Designing a minibinder against a bacterial DUF4304 domain-containing protein

The target was a bacterial DUF4304 domain-containing protein: MKNKKIQTGKIFGKAAKETGFKGSGVTRYIEFPNYWLLVNHQKSFYSIHFYANVGLIYKELVDHTITEDELKNAFKGKSAIFPHVTFRIESCPGMPEDLTIQIGRAVENGQEERLENVLKEALTKLLSFMEKNYSRQDIRKMYEDKKLSAMILKEV

The starting binder was: MDLYDLFDAVFGPDPNDEERIELYEEAKKTFKKALQSDDPEVRAEAKRVVREIAAAFFSGDGDGDGEGGDPLEDLLWEMLAELAPLI

Every structure and outcome described here came from prediction, and none from experiment.

1. Mutating binder glycine 64 to leucine and glycine 68 to asparagine lowered predicted affinity. Leu64 lay against target Phe45 and Tyr46 but gave up a backbone hydrogen bond to target Lys43, and Asn68 found no lasting partner. Backbone bonds to target Ile48 and His49 also disappeared, suggesting that the glycine-rich loop fitted less well.

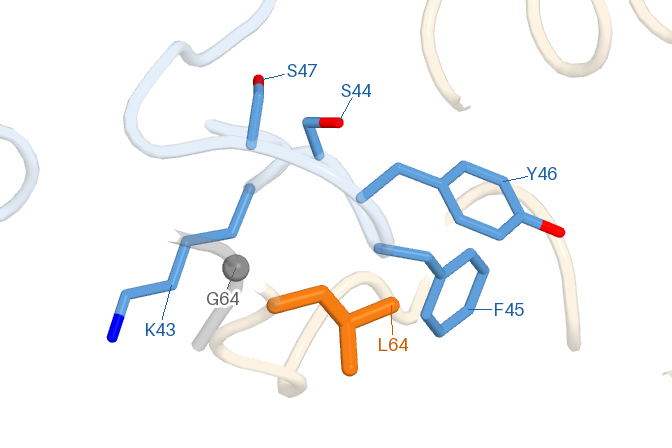
Glycine 64 to leucine near target Lys43, Phe45 and Tyr46, with the old residue gray, the new orange and the target blue. In every panel, a dashed line is a polar contact in that particular model; only those that persist from model to model count as bonds in the text.

2. Phenylalanine 57 to glutamate, with proline 85 to asparagine, ranked worse than the start. The new side chains hydrogen-bonded to target Gln42 and Tyr143, respectively, and the loop gained bonds while losing its link to target His49. These contacts did not readily explain the decline.

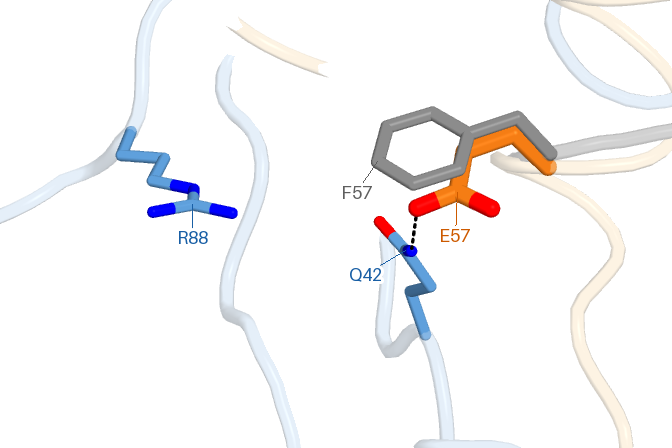
Phenylalanine 57 to glutamate beside target Gln42 and Arg88.

3. With glutamate 67 to lysine, glycine 69 to threonine, tryptophan 77 to threonine and isoleucine 87 to tryptophan, predicted affinity fell sharply. Trp77 had covered target Arg88, Ala150 and Met151, whereas threonine only hydrogen-bonded to Arg88. Losing that ring may have outweighed the new packing of Trp87 against target Phe82, Met151 and Leu153.

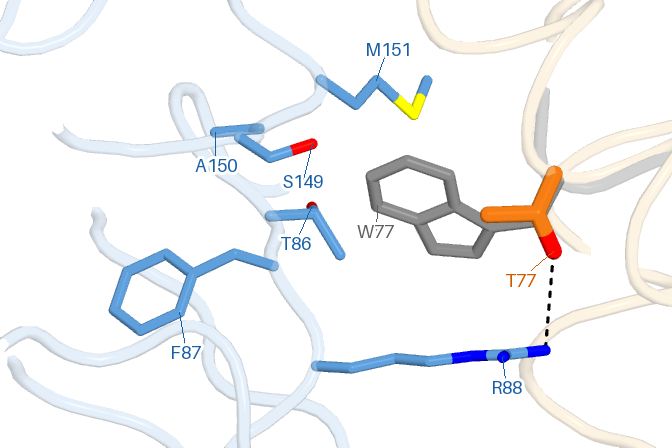
Tryptophan 77 to threonine near target Arg88, Ala150 and Met151.

4. A variant combining aspartate 74 to leucine, leucine 80 to glutamate, alanine 81 to leucine and alanine 84 to tyrosine ranked far worse. It could not be placed reliably on the target. Plausible costs were removing Asp74's salt bridge to target Arg88 and bringing charge and bulk against target Met151.

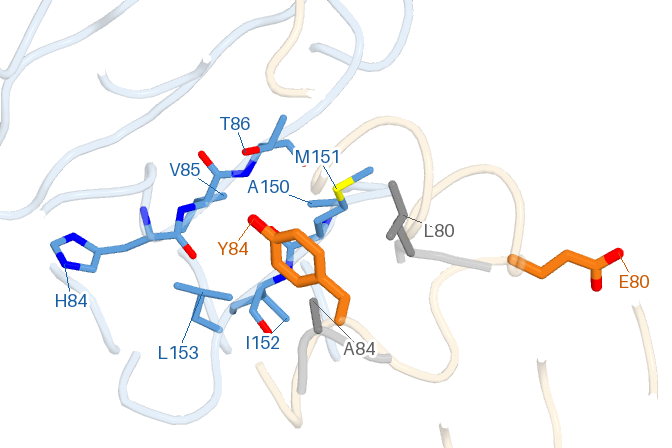
Alanine 84 to tyrosine and leucine 80 to glutamate, overlaid on the earlier pose near target Met151.

5. Aspartate 74 to tyrosine and leucine 80 to arginine were expected to reduce affinity greatly. The binding geometry was again uncertain. Tyrosine could not replace the charge pairing with target Arg88, and arginine probably suited target Met151 less than nonpolar leucine had.

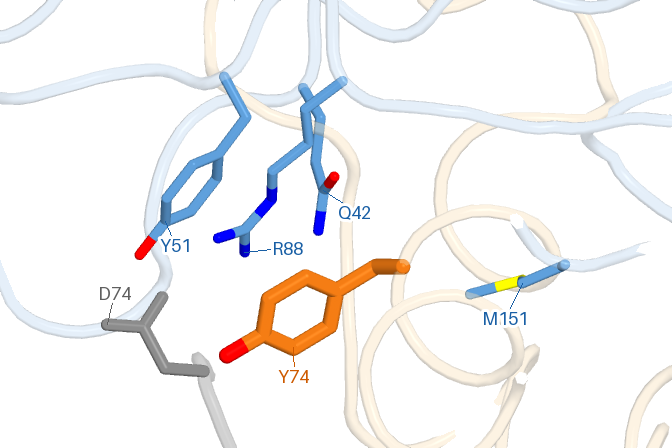
Aspartate 74 to tyrosine, overlaid on the earlier pose near target Tyr51 and Arg88.

6. Changing glutamate 67 to asparagine and alanine 84 to valine gave a weaker predicted binder. Val84 touched target Met151 just as alanine had, while the backbone bond to target His49 passed from binder position 67 to Gly68. Neither offered a clear cause.

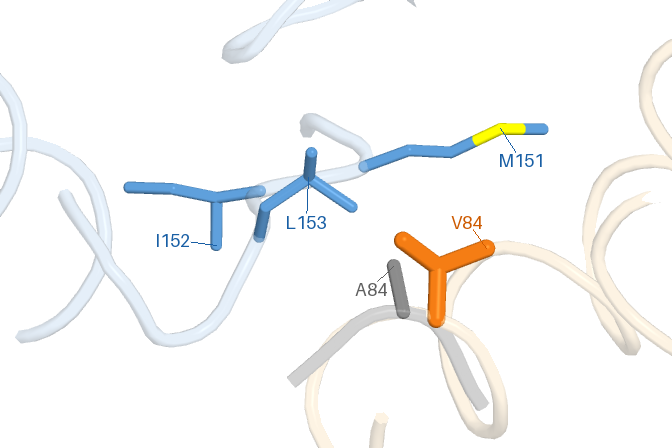
Alanine 84 to valine beside target Met151, Ile152 and Leu153.

7. Serine 59 to tyrosine, glycine 68 to threonine, glutamate 73 to methionine and tryptophan 77 to methionine together ranked far worse. No dependable complex emerged. Glu73 had hydrogen-bonded to target Ser44, Tyr51 and the Phe45 backbone, a network methionine was unlikely to sustain, and the ring against target Arg88 was gone too.

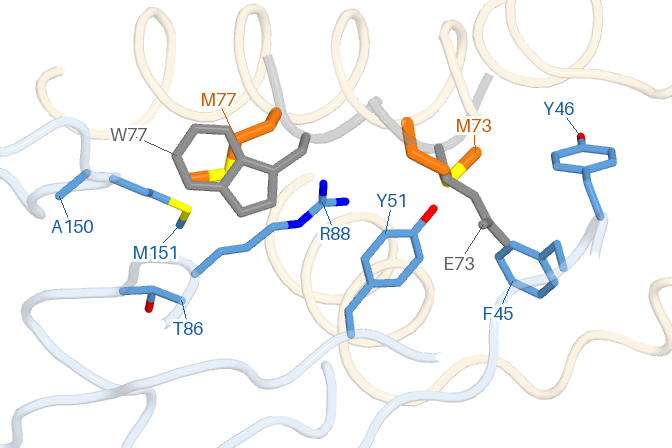
Glutamate 73 and tryptophan 77, each to methionine, near target Tyr51, Arg88 and Met151.

8. After aspartate 70 to serine and leucine 80 to tyrosine, predicted affinity fell. Ser70 still rested on target Tyr46, and Tyr80 on target Met151, so the contacts left the loss unexplained.

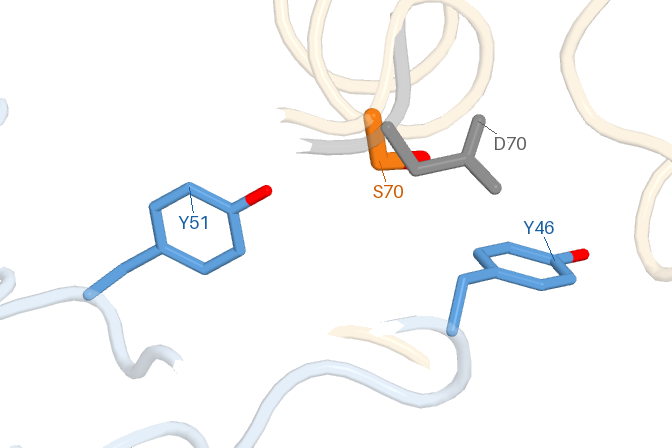
Aspartate 70 to serine near target Tyr46 and Tyr51.

9. The variant with phenylalanine 58 to leucine, glutamate 73 to asparagine, leucine 80 to alanine and leucine 86 to methionine was expected to be a much weaker binder. Its placement was unresolved. Shorter, neutral Asn73 may have missed glutamate's partners, including target Ser44 and Tyr51, while Ala80 offered target Met151 less surface.

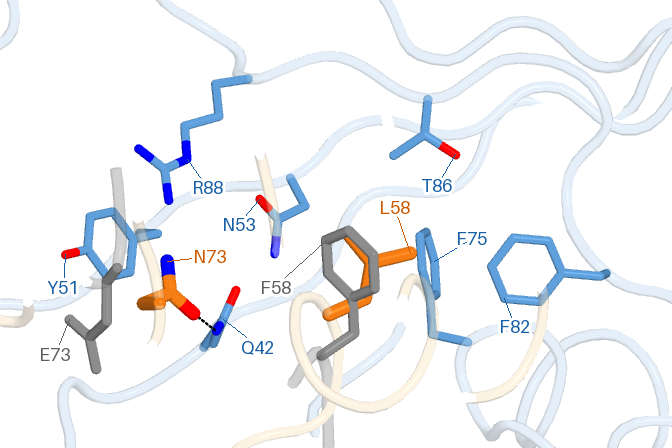
Phenylalanine 58 to leucine and glutamate 73 to asparagine near target Tyr51, Phe75 and Phe82.

10. Phenylalanine 58 to leucine, now with glycine 69 to histidine, raised predicted affinity, and this variant replaced the start as the working design. Leu58 touched less of the target than phenylalanine had, but kept Phe75 and Met151 and added a backbone bond to target Asn40. His69 leaned on target Tyr51, where glycine had no steady partner. Either mutation could have supplied the gain, but Leu58 alone seemed unlikely to explain variant 9.

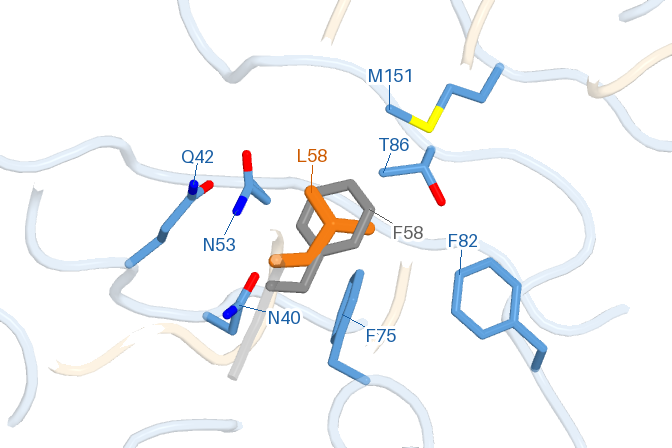
Phenylalanine 58 to leucine among target Asn40, Phe75, Phe82 and Met151.

11. Glycine 60 to histidine and glycine 66 to glutamate left predicted affinity essentially unchanged and were not kept. Both positions retained their backbone bonds and added packing, His60 on target Phe45 and Glu66 on target Tyr46 and Ser47. Binder Asp70 and Leu72 meanwhile let go of that tyrosine, perhaps cancelling the gains.

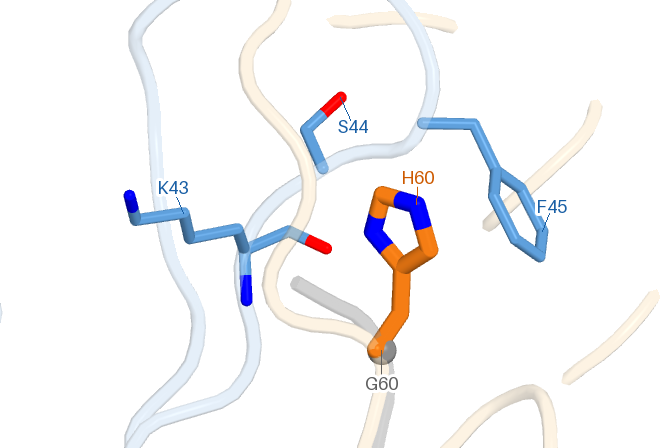
Glycine 60 to histidine beside target Lys43, Ser44 and Phe45.

12. Alanine 55 to methionine, phenylalanine 57 to tyrosine, aspartate 70 to methionine and alanine 84 to arginine ranked far below the working design. Without a trustworthy bound structure, the cause stayed open. One possibility was the long, charged Arg84 where alanine had met nonpolar target Met151.

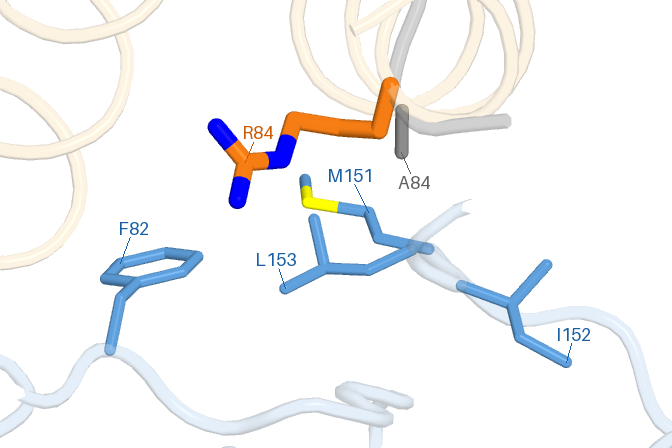
Alanine 84 to arginine near target Phe82, Met151 and Leu153.

13. Aspartate 61 to glutamine, glycine 68 to glutamine, tryptophan 77 to phenylalanine and proline 85 to alanine were expected to enhance affinity, and all entered the working design. Asp61 had only grazed the target, whereas Gln61 hydrogen-bonded to the backbone and side chain of target His41. Phe77 kept a ring against target Phe87, Arg88 and Met151, trading Ala150 for Thr86. Gln68 and Ala85 stayed peripheral, while binder Phe11 and Arg20 reached target Phe45 and Tyr46. The new bonds plausibly helped, though no mutation was tested alone.

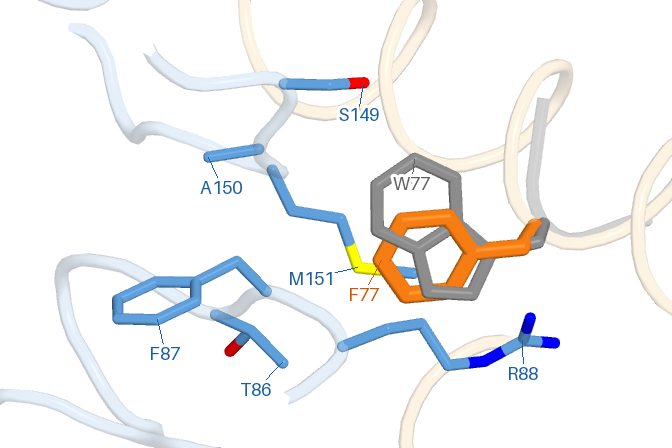
Tryptophan 77 to phenylalanine near target Thr86, Phe87, Arg88 and Met151.

14. With glycine 64 to leucine and phenylalanine 77 to serine, predicted affinity dropped steeply. The complex could not be modelled with confidence. Serine removed the ring covering target Arg88 and Met151, and leucine may have disturbed the loop, as suspected in variant 1.

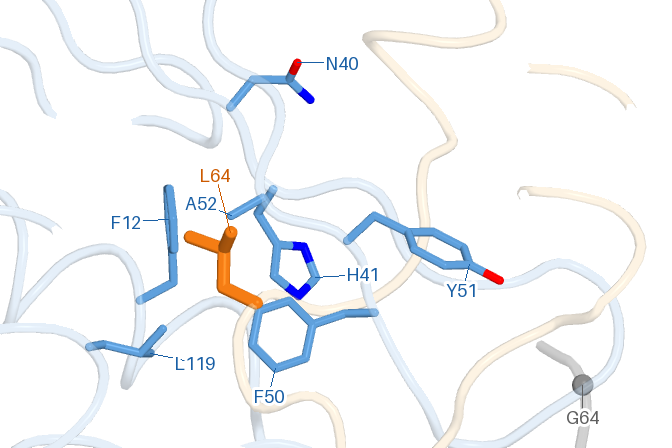
Glycine 64 to leucine, overlaid on the earlier pose with target His41, Phe50 and Tyr51.

15. Arginine 20 to valine, glycine 60 to histidine and glutamate 73 to aspartate ranked worse. Val20 lost arginine's contact with target Tyr46. The shorter Asp73 still bonded to target Ser44 and Tyr51 but no longer to the Phe45 backbone. Since His60 had appeared in a neutral variant, these losses seemed the likelier causes.

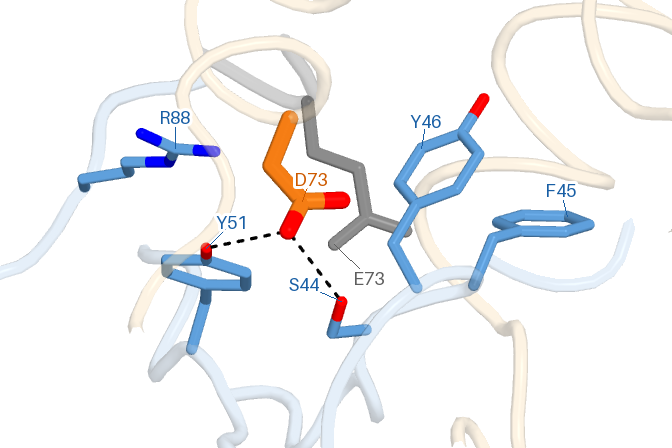
Glutamate 73 to aspartate beside target Ser44, Phe45 and Tyr51.

16. Mutating arginine 20 to histidine, arginine 51 to lysine and leucine 86 to isoleucine produced a far weaker predicted binder. His20 no longer held target Tyr46, Lys51 lost a marginal contact with target Leu153, and Ile86 still only brushed target Lys154. Binder Ala84 and Ile87 also came away from target Met151 and Leu153. These scattered losses only partly accounted for so large a fall.

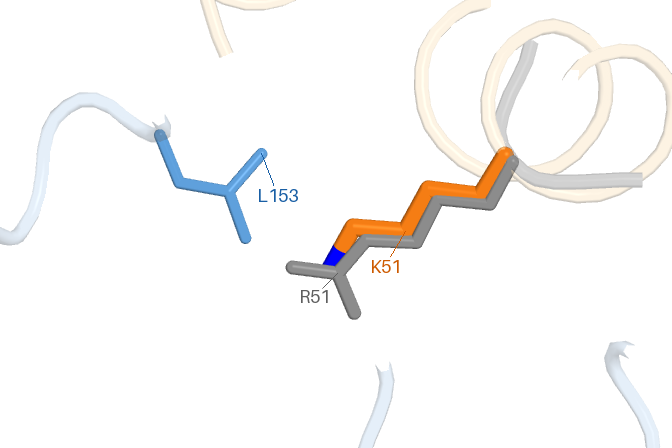
Arginine 51 to lysine near target Leu153.

17. Leucine 58 to asparagine and aspartate 74 to tyrosine were expected to reduce affinity substantially. Polar Asn58 stayed on target Phe75 but lost Thr86 and Met151. Tyr74 exchanged the salt bridge with target Arg88 for packing on target Tyr51. Both the hydrophobic contact and the charge pair may have mattered.

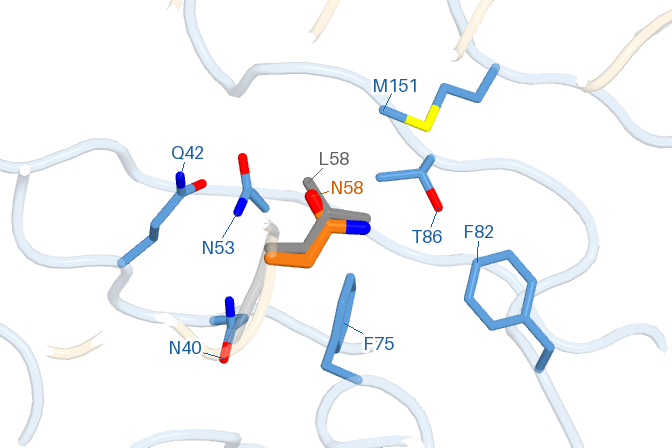
Leucine 58 to asparagine among target Phe75, Thr86 and Met151.

18. With proline 15 to leucine, alanine 55 to serine and alanine 84 to isoleucine, predicted affinity rose, and all were kept. Leu15 made no stable target contact, and Ser55 remained at the margin. Ile84 extended alanine's contact with target Met151 to Phe82 and Leu153, which valine had not done. Fuller coverage of this hydrophobic patch was the likeliest explanation, although the mutations were not separated.

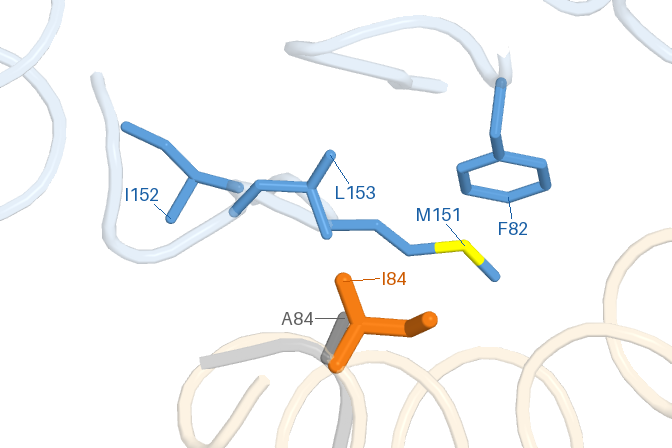
Alanine 84 to isoleucine beside target Phe82, Met151 and Leu153.

Variant 18 was the best design overall and ranked far better than the start: MDLYDLFDAVFGPDLNDEERIELYEEAKKTFKKALQSDDPEVRAEAKRVVREIASAFLSGQGDGDGEQHDPLEDLLFEMLAELIALI

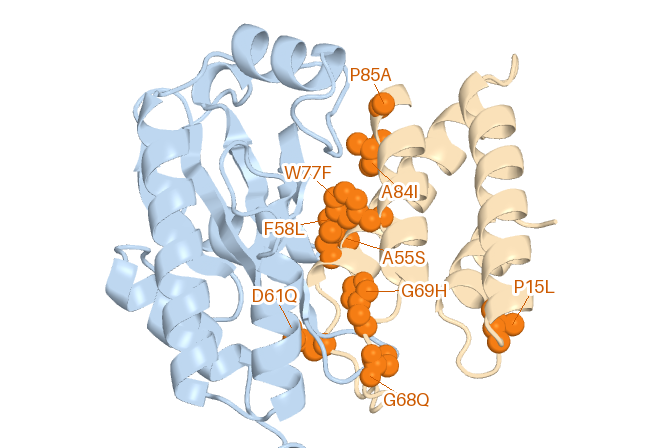
The final complex, with the target pale blue, the binder pale orange and side chains changed from the start as orange spheres.

Because mutations always came in groups, preferences at single positions remained inferences. The predictions favored a binder that surrounded target Met151 and nearby Phe75, Phe82 and Leu153 with nonpolar side chains: leucine at 58 and 80, an aromatic ring at 77 and isoleucine at 84. They also favored glutamate at 73, long enough to bond with target Ser44, Tyr51 and the Phe45 backbone, and aspartate at 74 opposite target Arg88. In the best design, a glycine-rich loop laid its backbone along target Lys43 to His49, while binder Gln61, His69 and Arg20 engaged target His41, Tyr51 and Tyr46, respectively.

The predictions disfavored variants that replaced either acid at binder positions 73 and 74, removed the ring at 77, gave up Arg20, or put leucine at 64, asparagine at 58, or a charge or tyrosine at 80 or 84. Extra contacts did not by themselves ensure higher predicted affinity, particularly when established ones were lost in exchange.